# A nanobody against a carboxymuconolactone decarboxylase-like protein

Our target was a carboxymuconolactone decarboxylase-like domain-containing protein from Croceibacterium. Its site combined a helical surface with neighboring loops.

Target sequence: MYDFIDRPLVRQDRNVQLFVWSMRQWASAALDGRCVCRLVSCAFRSAELKDAVEPLHQAMHALCHHGHTSMRFGAVQRSAITEHEAILLSALIAAGNGQHRTLDTICTALVTSEAAPVLSASLQALSGAFADAELGFATVNG

Starting nanobody: DVQLQESGGGLVQAGGSLRLSCAASGSISSFKSAGWWRQAPGKEREFVARIKSDGRTRLADSVKGRFTISIDSAENTLALQMNRLKPEDTAVYYCFARDSNVYWGQGTQVTVSS

A model of the two together, with the target as the first chain:
Amino acid sequence: MYDFIDRPLVRQDRNVQLFVWSMRQWASAALDGRCVCRLVSCAFRSAELKDAVEPLHQAMHALCHHGHTSMRFGAVQRSAITEHEAILLSALIAAGNGQHRTLDTICTALVTSEAAPVLSASLQALSGAFADAELGFATVNG
Amino acid sequence: DVQLQESGGGLVQAGGSLRLSCAASGSISSFKSAGWWRQAPGKEREFVARIKSDGRTRLADSVKGRFTISIDSAENTLALQMNRLKPEDTAVYYCFARDSNVYWGQGTQVTVSS
């Protein structure tokens, strides 16, 4: 988490840049009442992340529709990673390292208790899809 | 950091009208877009309406033709005019505004009785 907060997005590894960009695009479309599925799907398919499309939609739906009222995401143009984006990156790292207790704790903090299991499962699937595309979030020392 | 505060919520009979306002600590007209989401009891939060800085609007299908969104630059407020209200419009209404960040209000309760 501390490795990301307020850090410039353009200086991050490809997996971080792509995930944060996709999250911001999804949230922007949702705030505008636009369909979110096509906006990210084309980019993910171009990046060989077709299997990440559905998990991303499920995760973002939980965050946007069941997130606690203090949840804040960066707009598309924001240069720096926000605190909530850093927390989500930490969740993806925990998922990639098999740290399920840590992941569940993060999800419970982010969304309502009803949505937390869906968010956790979605982030696990998302991390796995990124790993399958050689863009995994597992710890760099592992 | 921008502060948003909703007002104008309350109890109204079905078929009635309410006007919600959202006051901003910064200039509301300087945001790229602003709008409203709502959350009914036991339901997920949903999009209601938004207006862009160029005046273009979008409304959810469920409220199209009944609700109108506007910005009053002189009063520095975002407004949601809600007409022909139905019991299913009962919810907490949250305003939002965005530029390079997204800001949310605390919400105002709207209750539509039959």

Numbering ran sequentially along each chain, rather than by an antibody scheme. The structures were computed, so take every effect on binding as a prediction and none as a measurement.

At the start, the binder's framework residues Trp37, Phe47 and Trp104 gathered around target Leu31, while its Glu44 and Arg45 met target His65. CDR2 faced target Asp32, and CDR3 reached the target loop carrying Ala75 and Arg78.

## Target Asp32 and the Ala75 loop

We begin in CDR3 with Asn101Lys, which lowered predicted affinity relative to the starting design. The asparagine had hydrogen-bonded to target Arg78. Lysine may have been repelled by that arginine, but the mutant could not be placed reliably.

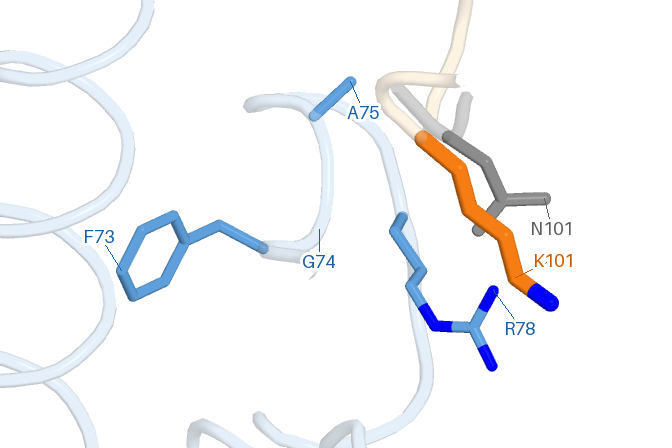
Asn101Lys overlaid on the earlier pose, with the old side chain gray, the new one orange, and target Phe73, Gly74, Ala75 and Arg78 blue. Only one of the repeated predictions is pictured each time, with dashes for its possible hydrogen bonds; a bond that most other predictions lack is treated as absent in the text.

Arg98Tyr, also in CDR3, made a better predicted binder and became the running best. Arginine had formed a hydrogen bond to target Ser28 and a salt bridge with Asp32. Tyrosine instead lay against target Leu31 and Ala75 and hydrogen-bonded to the Val76 backbone. A ring with a polar tip apparently suited this partly nonpolar spot.

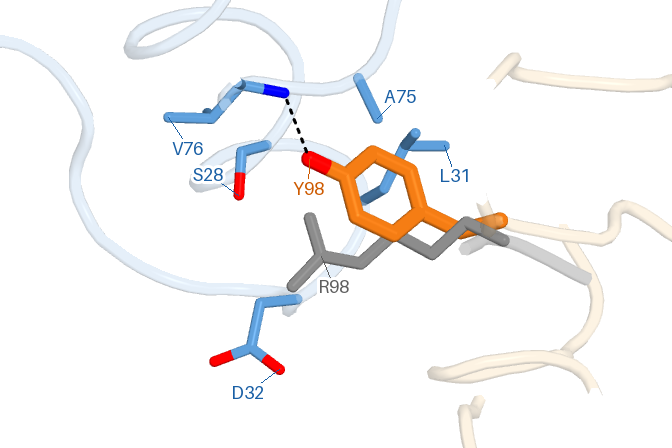
Arg98Tyr among target Ser28, Leu31, Asp32, Ala75 and Val76.

Nearby, Ser100Thr had a negative predicted effect. Both residues made the same backbone hydrogen bond with target Ala75, so the contacts left the cost of the added methyl group unexplained.

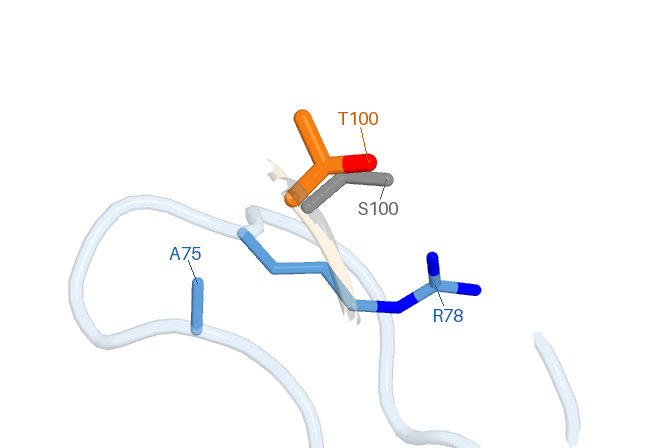
Ser100Thr beside target Ala75 and Arg78.

In CDR2, Arg50Asn decreased predicted affinity sharply. The salt bridge with target Asp32 became a hydrogen bond, binder Arg58 lost its bond to that residue's backbone, and binder Tyr98 left target Ala75. New hydrogen bonds elsewhere seemingly could not compensate in this background.

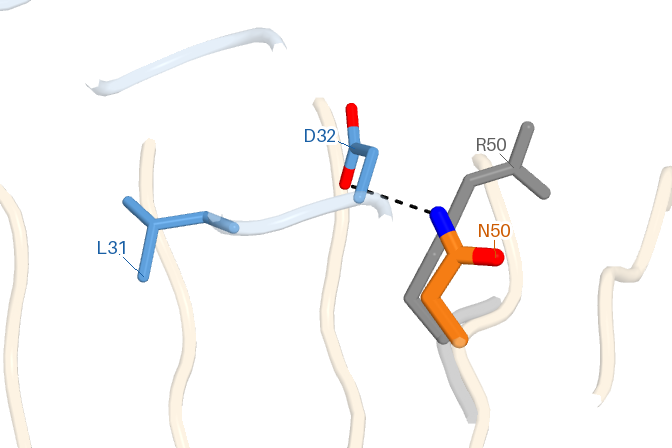
Arg50Asn beside target Leu31 and Asp32.

What about Tyr98Phe? It was a far poorer predicted binder, with no dependable pose. The edit removed only the hydroxyl, suggesting that tyrosine's hydrogen bond, here to the backbone of target Val76, mattered.

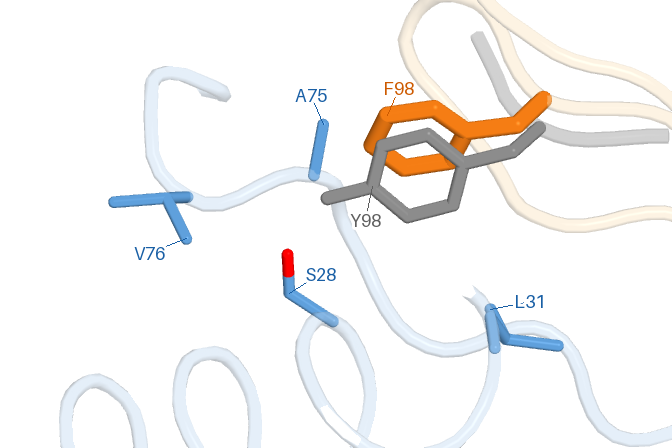
Tyr98Phe among target Ser28, Leu31, Ala75 and Val76.

Tyr98Lys underperformed the running best in silico. Lysine touched target Leu31 and recovered the original arginine's links to Ser28 and Asp32, but gave up Ala75 and Val76. Again, a salt bridge seemed a poor substitute for tyrosine's ring and hydroxyl.

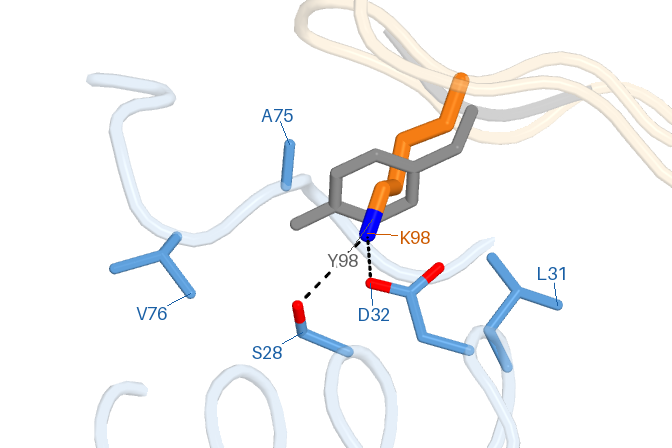
Tyr98Lys among target Ser28, Leu31, Asp32, Ala75 and Val76.

Pairing Phe96Leu with Ser100Asn in CDR3 left predicted affinity about the same, and neither was kept. Leucine preserved the hydrophobic contact with target Leu31. Asparagine retained the backbone bond to target Ala75 and added contact with Arg78, without a net benefit for the pair.

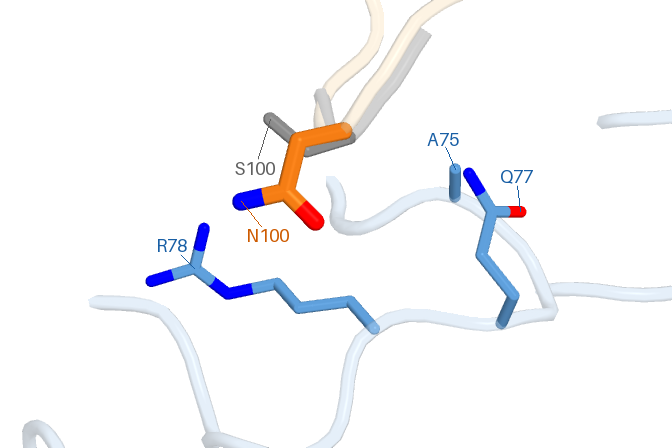
Ser100Asn beside target Ala75, Gln77 and Arg78.

With Arg58Lys in CDR2, predicted affinity was lower. Lysine still rested on target Gly33 and avoided the like charge of Arg34, but lost the hydrogen bond to the Asp32 backbone. Arginine's longer reach may have been useful here.

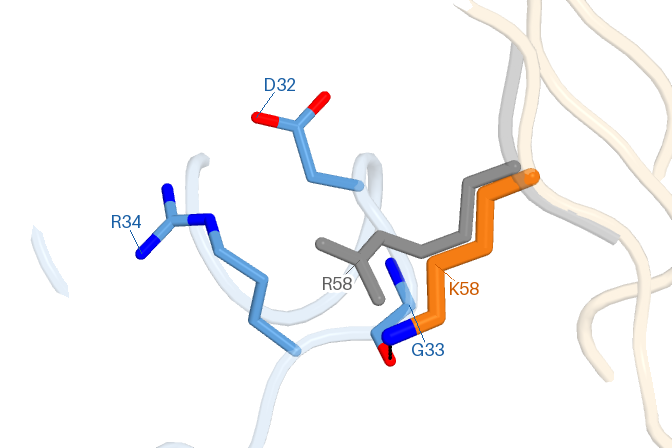
Arg58Lys beside target Asp32, Gly33 and Arg34.

Together, Arg50Lys, Arg58Gln and Tyr98Leu had a strongly negative predicted effect. The replaced residues had bonded to target Asp32 and Val76. No trustworthy pose emerged, and the loss could not be pinned on one edit.

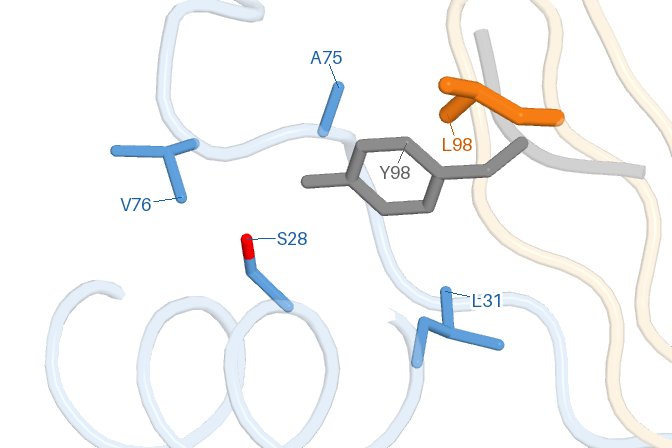
Tyr98Leu, from the combined mutant, among target Ser28, Leu31, Ala75 and Val76.

The mutant carrying Arg50Ser, Phe96Arg and Ser100Ile was a poorer predicted binder. Its Arg96 still touched target Leu31, and its Ile100 kept the backbone bond to target Ala75. Around target Asp32, binder Lys52 took over the salt bridge, while binder Ser50 replaced Arg58 in bonding to the backbone. Either that rearrangement or placing a charge against leucine could have been costly.

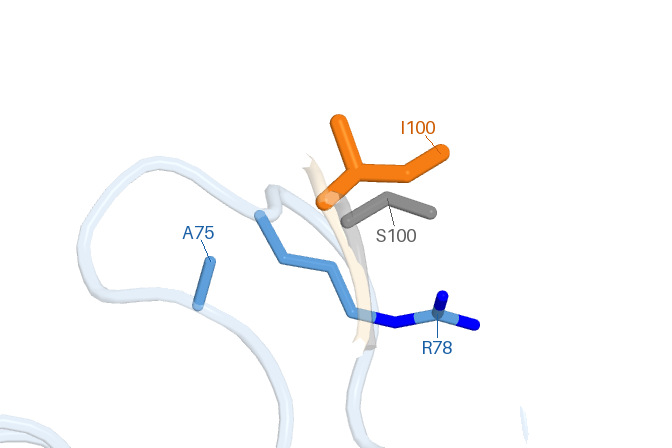
Ser100Ile beside target Ala75 and Arg78.

On its own, Tyr98Leu decreased predicted affinity. Leucine kept contact with target Ala75 but lost Leu31 and the bond to Val76, suggesting that hydrophobicity alone was not enough.

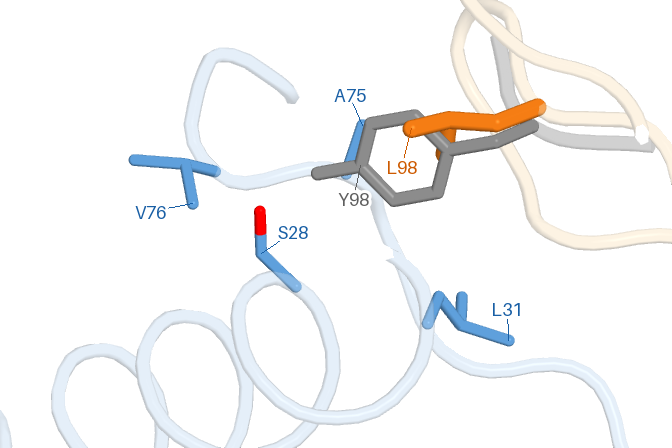
Tyr98Leu among target Ser28, Leu31, Ala75 and Val76.

## The target loop from Arg72 to Arg78, and its neighbors

Farther along CDR3, Tyr103Ile outperformed the running best in silico and was carried forward with Arg98Tyr. Tyrosine had only grazed target Arg72, whereas isoleucine settled against it. Binder Arg45 also gained a hydrogen bond to the backbone of target Cys64, and binder Tyr98 reached target Ser28, so the benefit may have been spread across the interface.

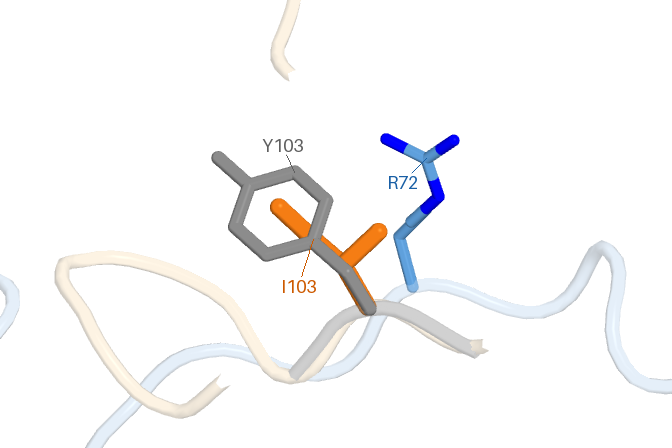
Tyr103Ile beside target Arg72.

Adding Asp99Asn and Asn101Thr increased predicted affinity, and both joined the running best. Binder position 99 shed its negative charge but remained at the fringe of target Ala75. At 101, a hydrogen bond to target Arg78 gave way to packing against Phe73 and Arg78. Threonine's methyl group may have helped, though neither edit was tested alone.

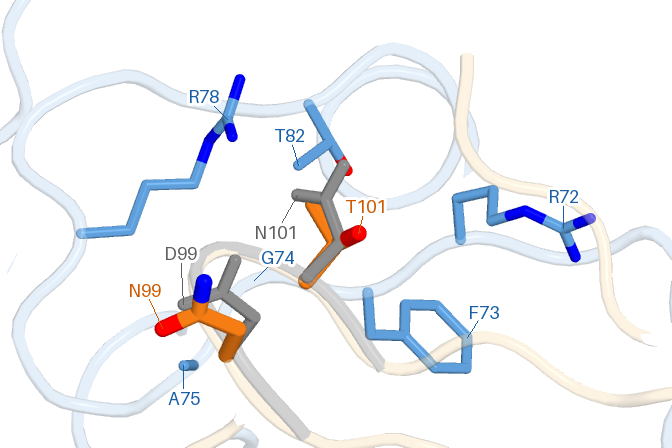
Asn101Thr and Asp99Asn near target Arg72, Phe73, Ala75 and Arg78.

For Lys52Arg in CDR2 with Tyr98Ser, the predicted effect was negative. Lysine had scarcely reached target Asp32, and arginine found no lasting partner. Serine lost tyrosine's contacts with target Leu31 and Val76 and merely brushed Ala75. It was plausibly too short to stand in for tyrosine, although the edits were not separated.

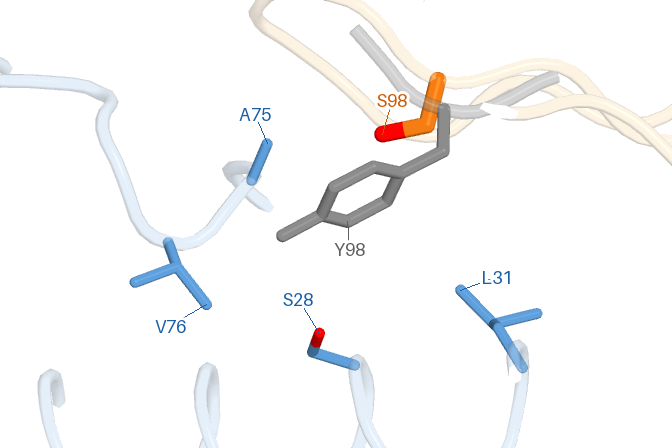
Tyr98Ser among target Ser28, Leu31, Ala75 and Val76.

Combining Lys52Trp, Arg58Lys and Tyr98Ile gave much lower predicted affinity, and the pose was too uncertain to read new contacts. The mutant lacked the arginine and tyrosine that had bonded to the target backbone at Asp32 and Val76, and replacing either had already been costly.

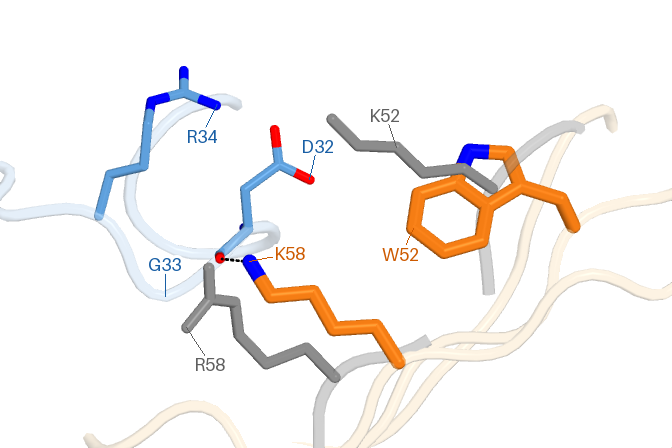
Arg58Lys and Lys52Trp beside target Asp32, Gly33 and Arg34.

Thr101Val with Ile103Asp was about neutral in silico, so the running best stood. Valine left target Arg78 and lay along Arg72, Phe73 and Gly74. Binder Asp103 and Asp1 formed salt bridges with target Arg72, but binder Trp37 lost its packing against target Leu31. Gains and losses may have cancelled.

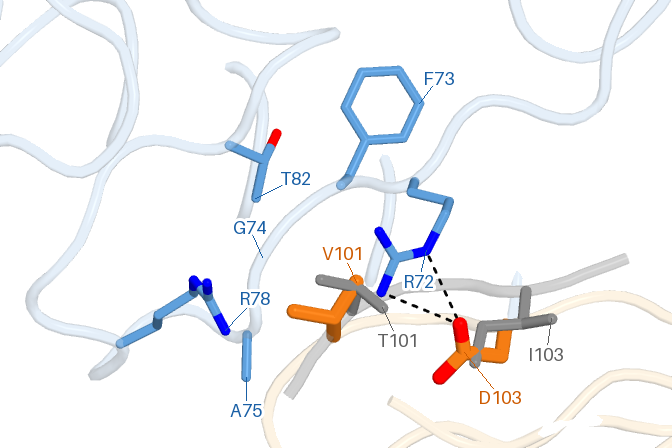
Thr101Val and Ile103Asp near target Arg72, Phe73, Gly74 and Arg78.

## Across the site, from target Asp32 to Arg78

Arg50His, Ser100Arg and Thr101Asp together underperformed by a wide margin in silico. Histidine offered target Asp32 a hydrogen bond in place of a salt bridge. Binder Asp101 paired with target Arg78, but binder Arg100 brought a positive charge close to it, and binder Tyr98 slipped off target Leu31. Repulsion and lost packing could both have contributed.

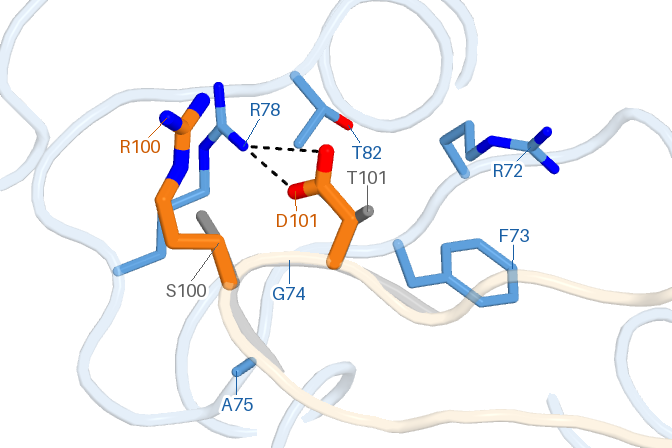
Thr101Asp and Ser100Arg near target Phe73, Ala75 and Arg78.

With Arg50Asn, Ser100Thr and Ile103Tyr, predicted affinity was higher, and this mutant became the running best. Binder Asn50 traded the salt bridge with target Asp32 for a hydrogen bond. Binder Ser33 and Tyr98 also bonded to that aspartate, the tyrosine releasing target Val76. Binder Thr100 kept the backbone bond to target Ala75 and leaned on Arg78, while the restored Tyr103 rested against target Arg72.

Notice that Arg50Asn and Ser100Thr had each been unfavorable alone, and Ile103Tyr undid an earlier gain. Perhaps the network around target Asp32, with less positive charge near its Arg34, paid off only alongside the altered CDR3. No single edit could take the credit.

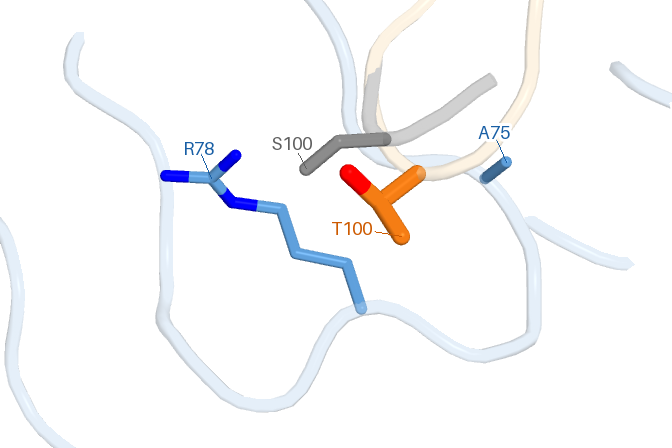
Ser100Thr beside target Ala75 and Arg78.

## The interface as a whole

That mutant was the overall best, a far better predicted binder than the start, with a confidently modeled interface. It carried Arg50Asn, Arg98Tyr, Asp99Asn, Ser100Thr and Asn101Thr.

Final sequence: DVQLQESGGGLVQAGGSLRLSCAASGSISSFKSAGWWRQAPGKEREFVANIKSDGRTRLADSVKGRFTISIDSAENTLALQMNRLKPEDTAVYYCFAYNTTVYWGQGTQVTVSS

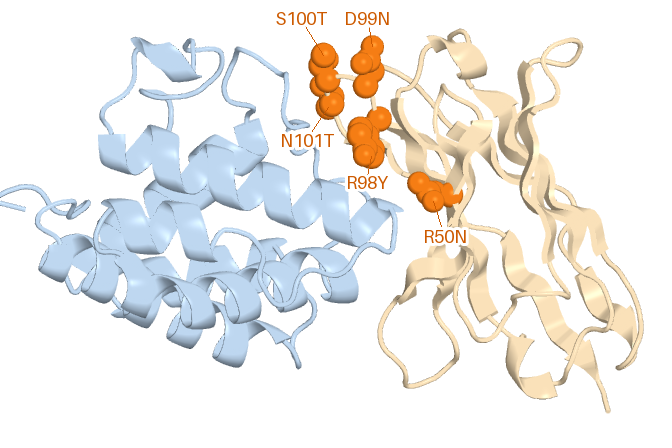
The final complex, with the target pale blue, the binder pale orange and side chains that differ from the start as orange spheres.

So what did this target want? The predictions favored hydrophobic cover for target Leu31, supplied by binder Trp37, Phe47, Phe96, Val102 and Trp104, with binder Glu44 and Arg45 hydrogen-bonding around target His65. Of these, only Phe96 was ever edited. The clearest preference was for tyrosine at binder position 98, offering both a ring and a hydroxyl.

Around target Asp32, the predictions favored hydrogen-bond donors, with arginine or asparagine at binder position 50 depending on context, and arginine over lysine at 58. Along the target's Arg72 to Arg78 loop, they favored backbone pairing and small, uncharged side chains at binder positions 100 and 101, while 103 accepted varied chemistry. They argued against replacing binder Tyr98, putting positive charge beside target Arg78, or assuming that an edit would behave alike in every background.